Biochemist: The target is the endoribonuclease YbeY from Pseudomonadota, possibly a single domain of it, and the starting binder is an antibody Fv, with HC and LC for its heavy and light chains.
YbeY target sequence: MPAQALEKQKPHNRKNSVFEVTLRIVDKEEMSILNARFRYKQGPTNVLSFPCELPTGIKLKTLPLGDIVICADIVNQEAQVQQKSTDAHWVHMLVHGILHLLGFDHATTHDAEIMESEEIRILTLMGFPNPYH
Starting Fv, HC and LC: VH: QVQLQQSGAELVKPGASVKISCKASGYTYKADYINWVKQRPGKGLEWIGQIFLVNGDTNYNGKFKGKATLTADKSSSTAYMQFSSLTSEDSAVYFCARSFGLYPGPFHYWGQGTTLTVSS VL: DIQMTQTTSSLSASLGDRVSISCRASQDISNYLNWYQQKPDGTVKLLIHYASLLHSGVPSRFSGSGFGTDYSLTITNLEQEDIATYFCQQTYGDSYTFGAGTKLEIK

A model of the two together, with the target as the first chain:
């Protein structure tokens, strides 16, 4: 399960904080509704990330990042089309979604390179190949 | 783009206190740490500690516990390092460095350095 | 604390050369190994993180390798701008530690 793998990757030296992510797996119909409602786009997509604002002035041991919604059918189809391991593609999509919750994006070439480097590092720690080759 | 801007050089007397600032600008990350590093002339780099900007949690090199105090103002994205009871051994260049990501990663961006001179 | 050893304190090489700078950790650091460049004016920049991942904007003639306790930074086709001191750093332990640095000079 992706959540167990992510627990093993919690920062070793960040003793007082644990990030929390909610994962929801949906079908194409539900993803289409969410994508239309919250992104104003027609049709389903593979992953949506919904950040949660972190409280200020209050120290919490568990820091909620938000929700990741994954359409299983699309992710499985993408793995087949791209000739990737199903597990590797799922983990990549989850890591990608979590990094978005943390504030990474890929709007510029520089931002994309930073985000991709972090994805590669995490996937390598988990024993998966570089998803960008 | 400028990611970290440190306050200017300081000349202080032994026994005084000093507070050095480090303002982070640009992209905001939830996993966003400011690290502090000491460099004396002819010496290598020493990590002093880090502060998590989201909640102000700190982690210190034990060598600097009780000597350095790290604080942050999240609303201005500014980290501070305060030294007390300064001695000539504290004369150095001090860097702040920004680290972000899920794992203990690199110091992605470094400030320009702040020269501290402790002289009688 | 995890000690980081750069046994070579300085290197002298010619333009266009290939050099390698070694870094050894006192224990296994699981590729939590970074390389930094400090120019003569004092500015510090990240080159390599996680032993082998190139930081954005860094020329591809820089590369990192190694695992466990033994790591290296390789610079090919040396250019004048590569005059700097190179530090390794581990971020595996509770305290982050740096190697003593290797100063690179061009003949």
């Amino acid at each position: 399960m992706p959540a167990q793998a992510l627990e093993k990757q919690k920062p070793h030296n960040r003793k007082n904080s644990v990030f929390e992510v909610t994962l929801r797996i949906v079908d194409k119909e539900e993803m289409s509704i969410l994508n239309a409602r919250f992104r104003y786009k027609q049709g389903p997509t593979n992953v949506l990330s919904f950040p949660c604002e972190l409280p200020t002035g209050i120290k919490l041991k568990t820091l909620p990042l938000g929700d990741i919604v994954i359409c299983a059918d699309i992710v499985n189809q993408e793995a087949q089309v791209q000739q990737k391991s199903t597990d590797a593609h799922w983990v990549h999509m989850l890591v990608h979604g979590i990094l978005h919750l943390l504030g990474f994006d890929h709007a510029t070439t520089h931002d994309a390179e930073i985000m991709e480097s972090e994805e590669i590092r995490i996937l390598t720690l988990m024993g998966f190949p570089n998803p960008y080759h | 783009q400028v990611q970290l801007q440190q306050s200017g050089a300081e000349l202080v007397k032994p026994g005084a206190s000093v507070k050095i600032s480090c303002k982070a600008s640009g992209y905001t990350y939830k996993a966003d740490y400011i690290n502090w590093v000491k460099q004396r002339p002819g010496k290598g780099l020493e990590w002093i500690g880090q502060i998590f900007l989201v909640n102000g949690d700190t982690n210190y090199n034990g060598k600097f516990k009780g000597k350095a105090t790290l604080t942050a103002d999240k609303s201005s994205s500014t980290a501070y390092m305060q030294f007390s009871s300064l001695t000539s051994e504290d004369s150095a260049v001090y860097f702040c460095a920004r680290s972000f990501g899920l794992y203990p990663g690199p110091f992605h961006y470094w400030g320009q350095g702040t020269t501290l001179t402790v002289s009688s | 604390d995890i000690q980081m050893t750069q046994t070579t304190s300085s290197l002298s090489a010619s333009l266009g050369d290939r050099v390698s700078i070694s870094c050894r950790a006192s224990q296994d650091i699981s590729n939590y190994l970074n390389w930094y460049q400090q120019k003569p004016d004092g500015t510090v920049k990240l080159l390599i993180h996680y032993a082998s991942l190139l930081h954005s904007g860094v020329p591809s003639r820089f590369s990192g390798s190694g695992f466990g306790t033994d790591y290296s930074l390789t610079i090919t086709n040396l250019e004048q701008e590569d005059i700097a001191t190179y530090f390794c750093q581990q971020t595996y332990g509770d305290s982050y530690t740096f190697g003593a640095g290797t100063k690179l000079e061009i003949k």
Where does the binder sit?

Structural biologist: It covers a patch built from several parts of the target. Helices supply Leu101, Leu102, His110, Glu113, Ile114, Arg121 and Leu125; strands supply Arg14, Phe19 and Leu63; a loop adds Gly103, Phe104 and Asp105. So oily surface lies beside charged groups. In the starting model, HC Phe52 rests on target Phe19 and Leu63, HC Phe100 on Phe104 and Ile114, and LC Tyr50 on Arg121, Thr124 and Leu125. Residues are numbered straight along each chain, not by an antibody scheme. The structures are computed, and every outcome here is a predicted change in binding, not a measured one; whether any of these designs really binds is unknown.

Biochemist: Rank HC Asn55Ile plus HC Tyr103Phe against the baseline: which binds the target more strongly?

Structural biologist: The mutant is predicted to be stronger, and it becomes the baseline. HC Asn55, in CDR-H2, only brushes the target near Ser17 and Leu63, and Ile55 does much the same. In CDR-H3, HC Tyr103 hydrogen-bonds to target Gln9 and lies against Arg121, Ile122 and Leu125. Phe103 gives up the bond to Gln9, keeps Ile122 and Leu125, and its backbone now hydrogen-bonds to Arg121. A likely reason is that a ring without a hydroxyl suits those oily neighbours, but the two mutations came together, so their shares are unknown.

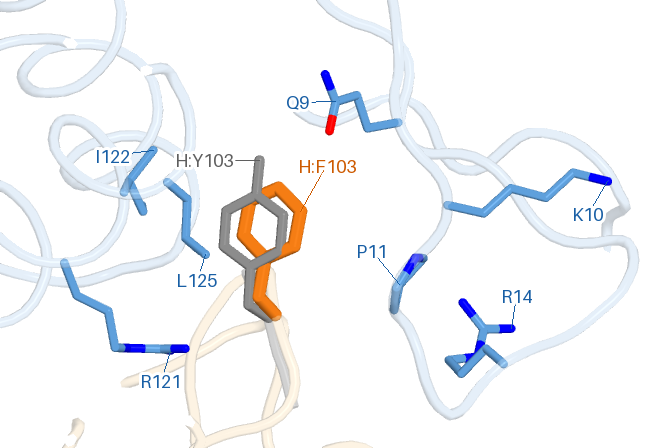
Close-up of HC Tyr103Phe, with the old side chain gray, the new one orange and the target's residues blue, including Gln9, Arg121, Ile122 and Leu125. Here and below, any dashes link polar atoms that lie close in one sampled model; the description keeps to bonds found in a majority of the models.

Biochemist: Is HC Tyr29His with HC Phe100Asp an upgrade?

Structural biologist: No, a large downgrade by prediction, so the baseline stays. HC Tyr29, in CDR-H1, lies on target Gly103 and Phe104, and HC Phe100, in CDR-H3, also stacks against Phe104. The model can't place the mutant reliably, so there are no new contacts to read. My inference is that a charged Asp is a poor replacement for an aromatic ring facing Phe104. The pair doesn't show how much His29 matters.

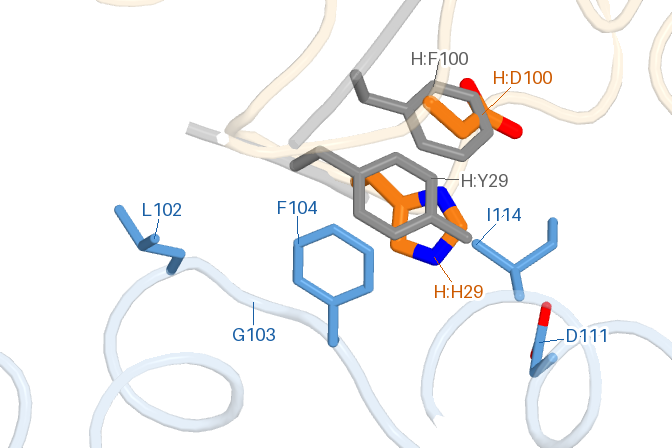
Close-up of HC Tyr29His and HC Phe100Asp, with target Leu102, Gly103, Phe104, Asp111 and Ile114.

Biochemist: If LC Tyr50Gln and LC Tyr92Thr were made, would you call the result a stronger or weaker binder?

Structural biologist: Much weaker, by prediction; the baseline is unchanged. LC Tyr50, in CDR-L2, covers target Arg121, Thr124 and Leu125, while LC Tyr92, in CDR-L3, has no steady contact with the target. The mutant's pose is too uncertain to interpret. Gln has no aromatic face to lay over that surface, which probably hurts, though the test doesn't separate the two mutations.

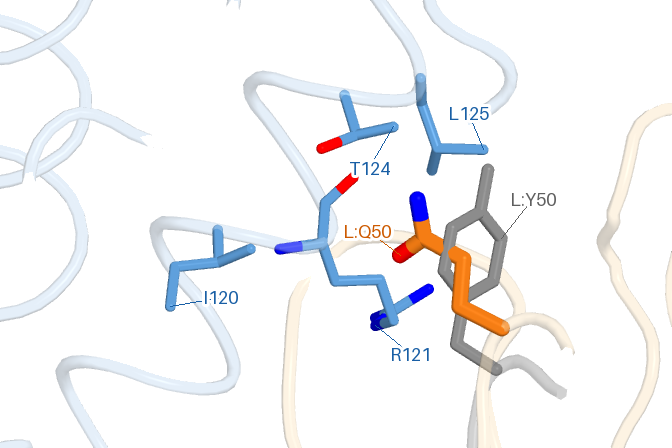
Close-up of LC Tyr50Gln, with target Ile120, Arg121, Thr124 and Leu125.

Biochemist: Rank HC Leu102Ile plus HC Tyr109Ile against the baseline: which binds more strongly?

Structural biologist: The baseline, by a wide predicted margin, and it is kept. Both residues are in CDR-H3. HC Leu102 sits against target Phe19 and target Leu102; HC Tyr109 hydrogen-bonds to His110. No trustworthy placement comes back for the mutant. Ile109 can't make a side-chain hydrogen bond, so losing the one to His110 is a plausible cost. Whether the subtler Leu-to-Ile swap adds to it can't be told.

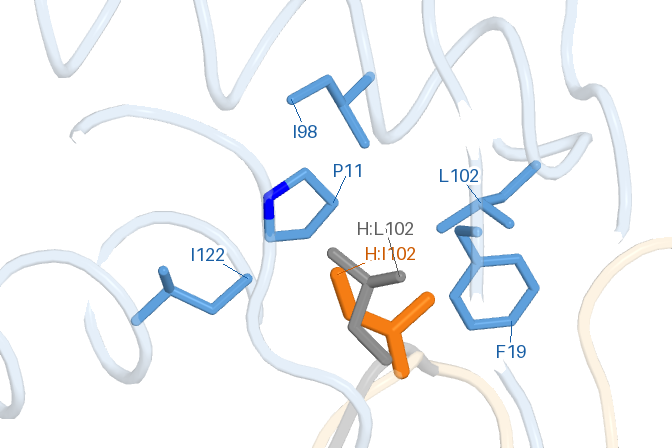
Close-up of HC Leu102Ile, with target Pro11, Phe19, Ile98, Leu102 and Ile122.

Biochemist: Is HC Tyr33Trp with HC Phe100Leu an upgrade?

Structural biologist: No, a downgrade in the predictions, and the baseline stands. HC Tyr33, in CDR-H1, packs against target Arg14, and HC Phe100 against Phe104. The mutant has no dependable pose. Leu100 stays oily but loses the aromatic ring that faces Phe104, which may be part of the problem; Trp33 could equally be to blame.

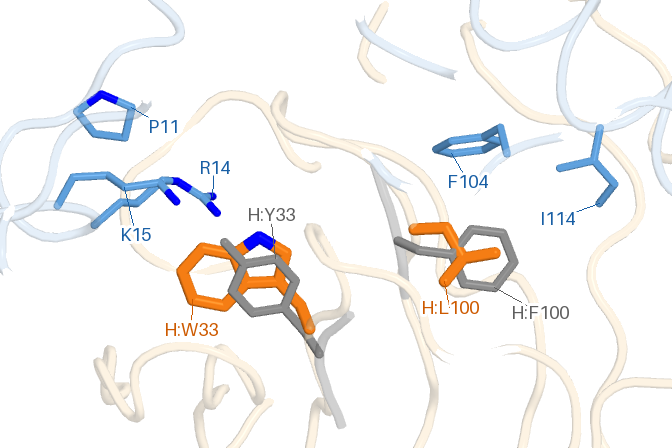
Close-up of HC Tyr33Trp and HC Phe100Leu, with target Pro11, Arg14, Lys15, Phe104 and Ile114.

Biochemist: If HC Gly105Ser and HC Tyr109Arg were made, would the result be a stronger or weaker binder?

Structural biologist: Far weaker, as predicted, so nothing is carried forward. HC Gly105 merely grazes target Arg121, while HC Tyr109 hydrogen-bonds to His110. The model loses confidence in where the mutant sits. Arg109 can still hydrogen-bond, but it swaps a ring for a long, charged chain, and that may not fit beside His110 and Ile114. Ser105 remains a possible contributor.

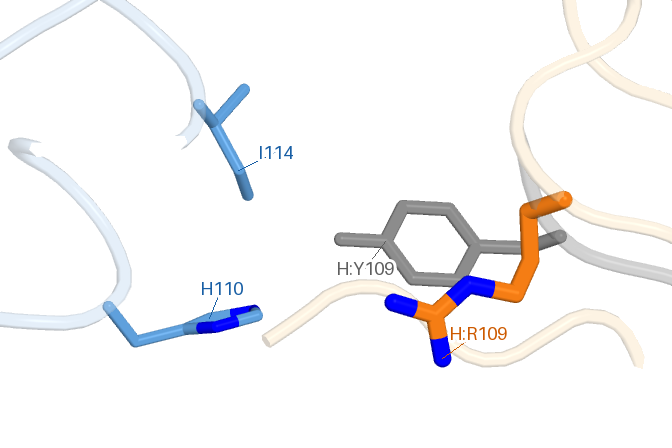
Close-up of HC Tyr109Arg, with target His110 and Ile114.

Biochemist: Rank HC Phe52Tyr plus LC Tyr96Thr against the baseline: which binds the target more strongly?

Structural biologist: The baseline is predicted to bind far more strongly, and it remains. HC Phe52, in CDR-H2, packs on target Arg14, Phe19 and Leu63. LC Tyr96, in CDR-L3, has no lasting contact. The mutant can't be placed with confidence. Tyr52 would add a hydroxyl, and burying that polar group near Phe19 and Leu63 could be costly, but LC Thr96 changed at the same time.

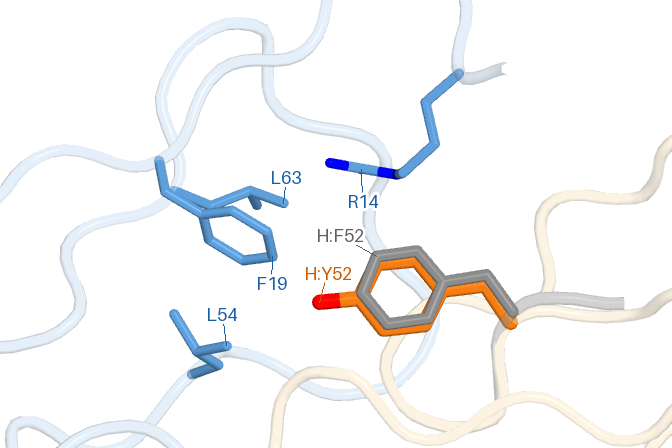
Close-up of HC Phe52Tyr, with target Arg14, Phe19, Leu54 and Leu63.

Biochemist: Is HC Leu102Pro with HC Pro104Met an upgrade?

Structural biologist: No, a severe downgrade by prediction; the baseline holds. HC Leu102 packs on target Phe19 and target Leu102. HC Pro104 touches His12, and its backbone hydrogen-bonds to Arg121. The mutant's position is unresolved. Proline is rigid and Met flexible, so exchanging them probably disturbs the shape of the CDR-H3 loop, but neither mutation can be singled out.

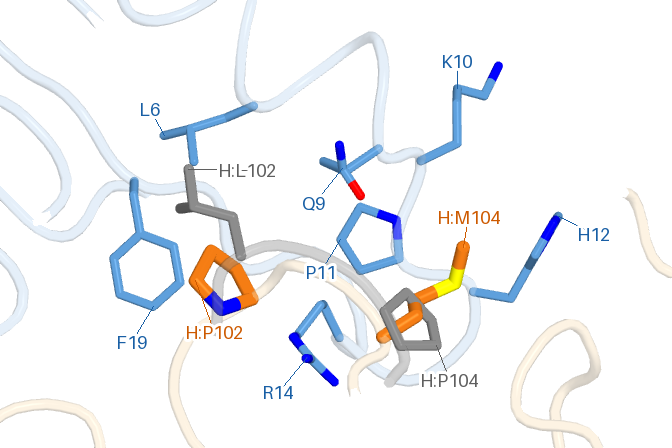
Close-up of HC Leu102Pro and HC Pro104Met, with target residues including His12, Arg14 and Phe19.

Biochemist: If HC Pro104Asn were made alone, would you call the result a stronger or weaker binder?

Structural biologist: Weaker, in the predictions, so the baseline keeps Pro104. This time the pose is readable. Asn104 still packs on target His12 and adds a hydrogen bond to it, but the backbone bond from position 104 to Arg121 is gone. HC Leu102's backbone makes one to Arg121 instead, and HC Lys30 loses its bond to the backbone of Leu65. The added polar contact evidently doesn't pay for the change; perhaps Asn leaves the loop less rigid than Pro did.

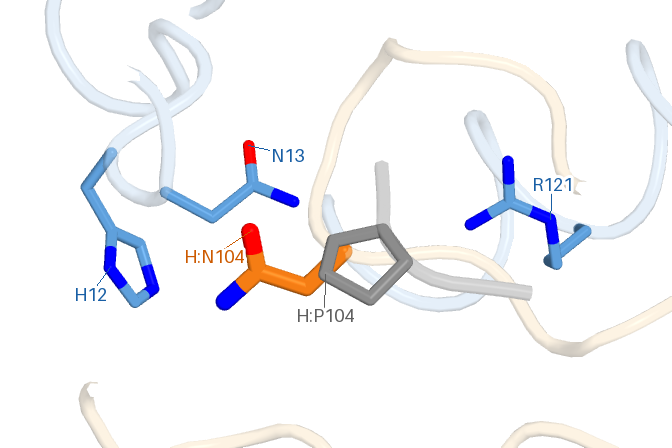
Close-up of HC Pro104Asn, with target His12, Asn13 and Arg121.

Biochemist: Rank HC Ala31Leu against the baseline: which binds more strongly?

Structural biologist: Neither; they look equivalent by prediction, and the baseline is left as it was. HC Ala31, in CDR-H1, packs on target Phe19. Leu31 keeps that contact and reaches target Leu102 as well. Meanwhile HC Phe52 no longer packs on Phe19 and Leu63. The larger side chain gains oily contact in one place while a neighbour loses it in another, which would fit a flat result.

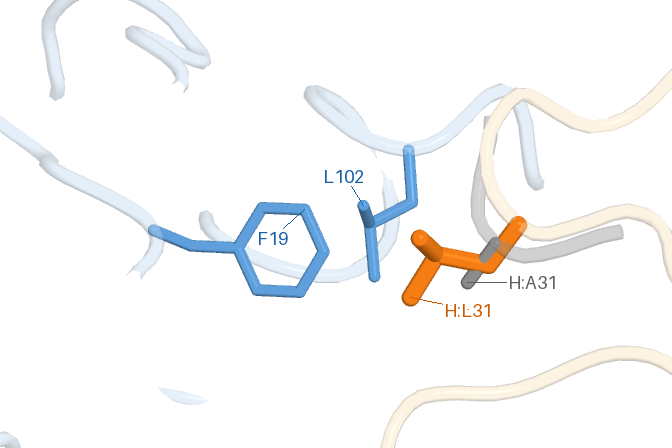
Close-up of HC Ala31Leu, with target Phe19 and Leu102.

Biochemist: Is HC Ile55Leu with LC Leu53Met an upgrade?

Structural biologist: No, a large predicted downgrade, and the baseline is retained. HC Ile55 makes only light contact around target Ser17, Ile58, Lys59 and Leu63. LC Leu53, in CDR-L2, packs on Ile120 and Arg121. The mutant has no reliable pose. Both replacements are oily like the originals, so the old contacts don't explain so large a drop, and the pair doesn't show which one causes it.

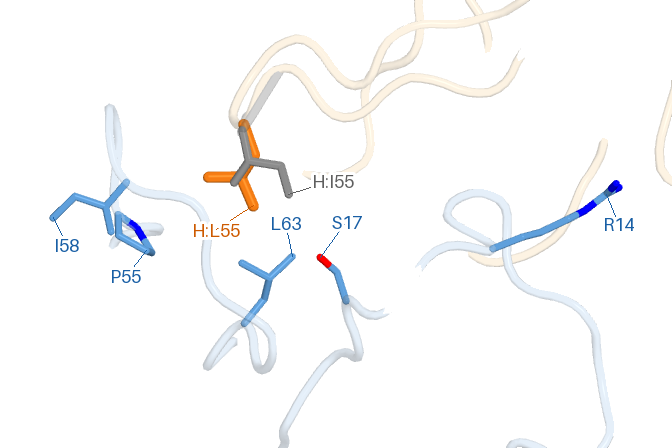
Close-up of HC Ile55Leu, with target Arg14, Ser17, Pro55, Ile58 and Leu63.

Biochemist: If HC Ser99Glu were made, would the result be a stronger or weaker binder?

Structural biologist: Much stronger, by prediction, and Glu99 joins the baseline. HC Ser99, at the start of CDR-H3, has no steady contact with the target. Glu99 forms a salt bridge with target Arg14. Nearby, HC Gly105's backbone gains a hydrogen bond to Arg121, while HC Pro104 stops packing on His12. Opposite charges meeting at Arg14 are the likeliest reason, and here the mutation stands alone, so the gain belongs to it.

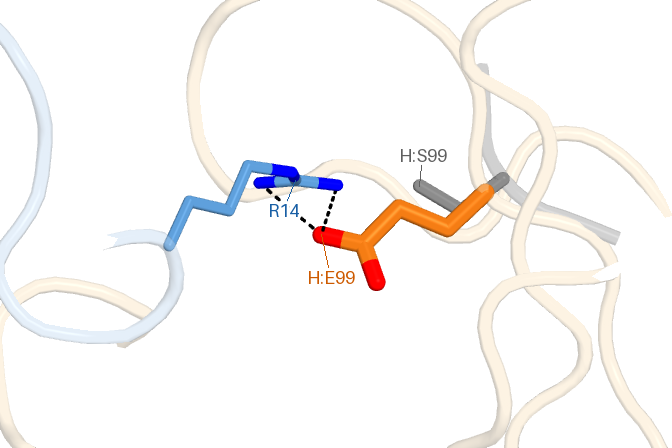
Close-up of HC Ser99Glu, with target Arg14.

Biochemist: Rank HC Tyr27His plus HC Glu99Met against the baseline: which binds the target more strongly?

Structural biologist: The baseline is predicted to be stronger, and it stays. HC Tyr27, in CDR-H1, packs on target Gly103 and Asp105 and hydrogen-bonds to both, to Gly103 through the target's backbone. His27 keeps all of that except the bond to Asp105. Met99 loses the salt bridge with Arg14 and packs on His12 instead. Losing that charge pairing is a reasonable explanation, though His27 may share the blame.

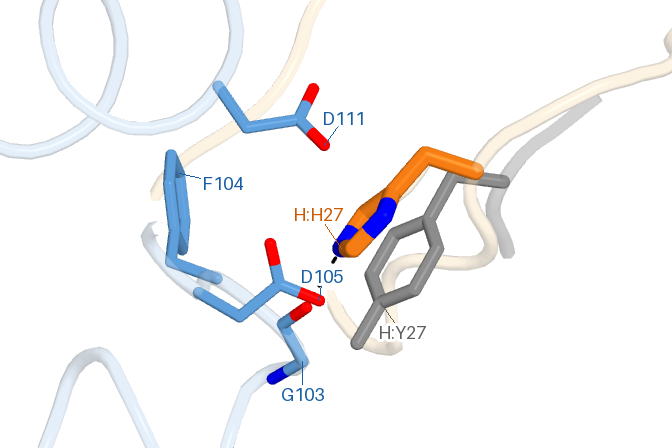
Close-up of HC Tyr27His, with target Gly103, Phe104, Asp105 and Asp111.

Biochemist: Is HC Val54Met with LC His55Val an upgrade?

Structural biologist: No, a predicted downgrade; the baseline is unchanged. HC Val54, in CDR-H2, packs on target Leu54, and Met54 extends that contact to Leu63. On the other side, LC His55, in CDR-L2, packs on Ile114, and Val55 has no steady contact. HC Lys30 also loses its hydrogen bond to the backbone of Leu101, and LC Ser56 its packing on His110. The smaller Val55 may simply fall short of Ile114, but the two mutations aren't separated.

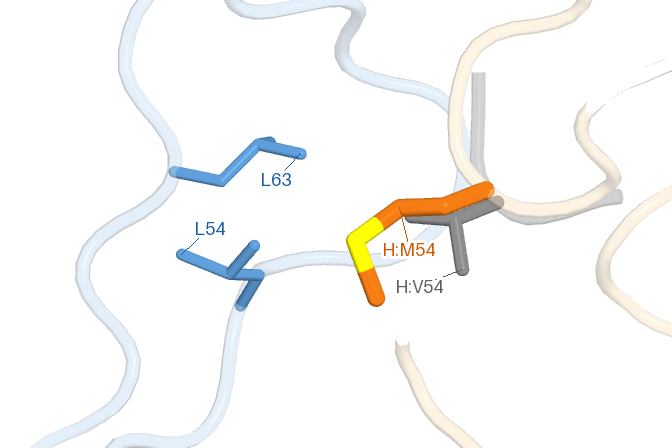
Close-up of HC Val54Met, with target Leu54 and Leu63.

Biochemist: If HC Phe52Thr and LC Asp94Asn were made, would you call the result a stronger or weaker binder?

Structural biologist: Far weaker, as modelled, so the baseline keeps both originals. HC Phe52 packs on target Phe19 and Leu63; Thr52 holds no steady contact. LC Asp94, in CDR-L3, only skims His12 and Asn13, and Asn94 loses even that. HC Gln50's hydrogen bond to Asn13 goes too. Thr is too small and polar to replace a buried ring, which probably accounts for much of the drop, though LC Asn94 can't be excluded.

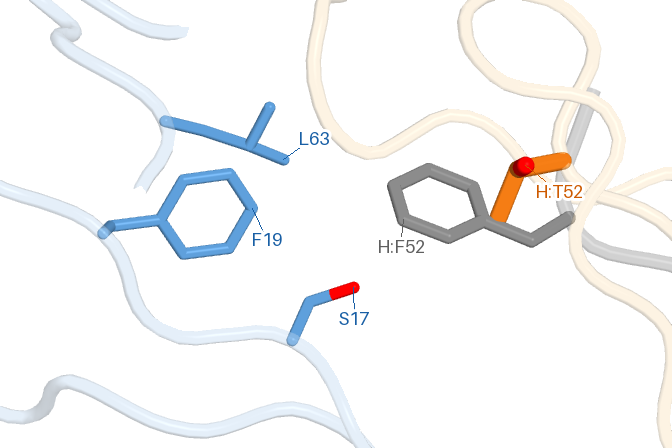
Close-up of HC Phe52Thr, with target Ser17, Phe19 and Leu63.

Biochemist: Rank HC Gln50Glu plus HC Leu102Phe against the baseline: which binds more strongly?

Structural biologist: The baseline again, by prediction, and it carries on. HC Gln50, in CDR-H2, hydrogen-bonds to target Asn13; Glu50 forms a salt bridge with Arg14 instead. HC Leu102 packs on Phe19 and target Leu102. Phe102 keeps Phe19, gives up target Leu102, and spreads over Leu6, Glu7 and Lys10. HC Ala31 loses Phe19. Since HC Glu99 already pairs with Arg14 in the baseline, a second acid there may add little. The combined result doesn't tell which mutation does the harm.

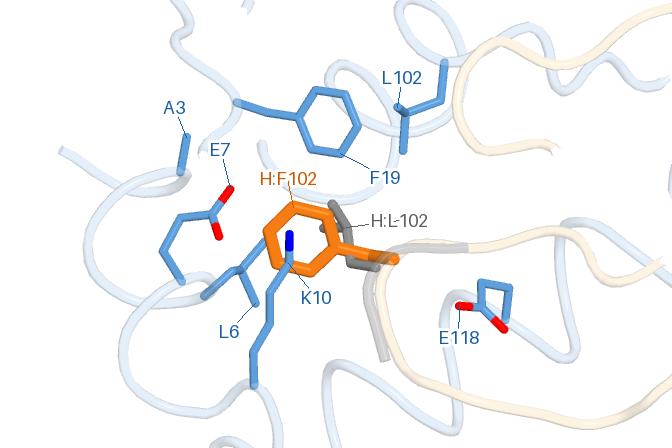
Close-up of HC Leu102Phe, with target residues including Leu6, Glu7, Lys10, Phe19 and Leu102.

Biochemist: Is HC Tyr27Asn with LC Tyr92Ala an upgrade?

Structural biologist: Yes, an upgrade by prediction, and both mutations enter the baseline. The contacts don't explain it. HC Tyr27 packs on target Gly103 and Asp105 and hydrogen-bonds to both, whereas Asn27 only brushes Asp105 and Asp111. LC Tyr92 grazes His12, and Ala92 touches nothing steadily. HC Gln50's bond to Asn13 and HC Phe103's packing on Pro11 also disappear. So the model scores the mutant higher with fewer visible contacts, and the credit can't be divided between the two.

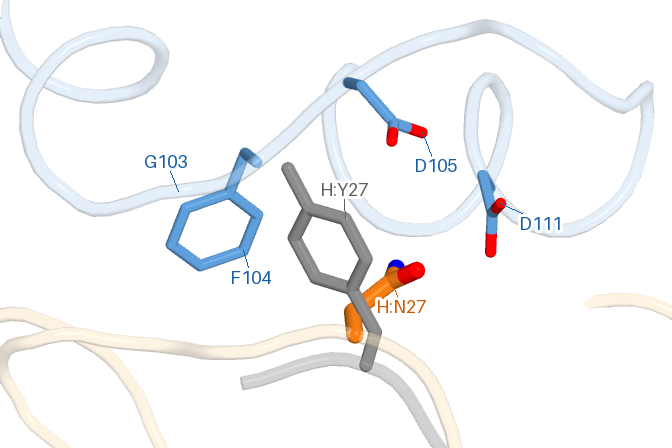
Close-up of HC Tyr27Asn, with target Gly103, Phe104, Asp105 and Asp111.

Biochemist: Which design ends up best overall?

Structural biologist: This last one. It is predicted to bind far more strongly than the start, and it carries HC Tyr27Asn, Asn55Ile, Ser99Glu and Tyr103Phe, with LC Tyr92Ala.
Final Fv, HC and LC: VH: QVQLQQSGAELVKPGASVKISCKASGNTYKADYINWVKQRPGKGLEWIGQIFLVIGDTNYNGKFKGKATLTADKSSSTAYMQFSSLTSEDSAVYFCAREFGLFPGPFHYWGQGTTLTVSS VL: DIQMTQTTSSLSASLGDRVSISCRASQDISNYLNWYQQKPDGTVKLLIHYASLLHSGVPSRFSGSGFGTDYSLTITNLEQEDIATYFCQQTAGDSYTFGAGTKLEIK

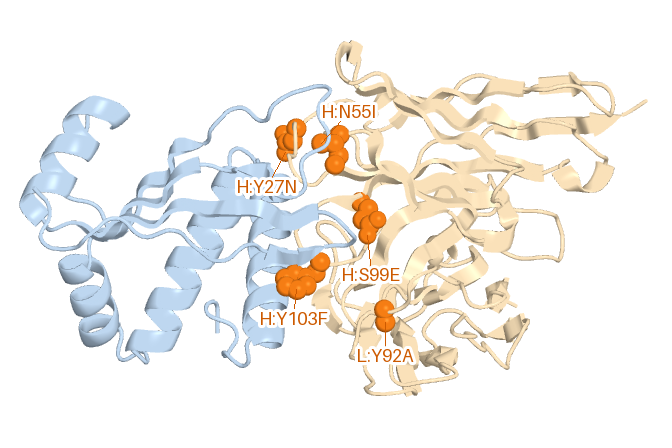
The whole final complex, target pale blue and binder pale orange, with the side chains that differ from the start as orange spheres.

Biochemist: So what does this target want from a binder?

Structural biologist: The predictions favor an acid at HC 99, facing target Arg14. That is the clearest lesson, because Ser99Glu was tested alone. Adding an acid at HC 50 as well came with a loss, though alongside Leu102Phe.

Next, they favor keeping the oily and aromatic contacts. HC Phe52 belongs against target Phe19 and Leu63: both Tyr and Thr there came with large losses. HC Phe100 belongs near Phe104, where Asp and Leu both did worse. HC Leu102 did better than Ile, Pro or Phe, and LC Tyr50 better than Gln. All of these were tested in pairs, so they are leanings, not proofs. HC Phe103 beside Ile122 and Leu125 arrived with a gain, shared with Ile55.

Keep HC Tyr109, which hydrogen-bonds to His110; Ile and Arg both came with large losses, again in pairs. Keep HC Pro104 too: Asn alone was worse, even with a new bond to His12.

Some positions look more forgiving. HC 31 takes Ala or Leu equally well. HC 27 did well as Asn, in a pair, despite its thin contacts.

What to avoid is putting polar or charged groups where rings meet the oily patch, reshaping CDR-H3 around Leu102 and Pro104, and assuming that one more contact means a stronger predicted binder.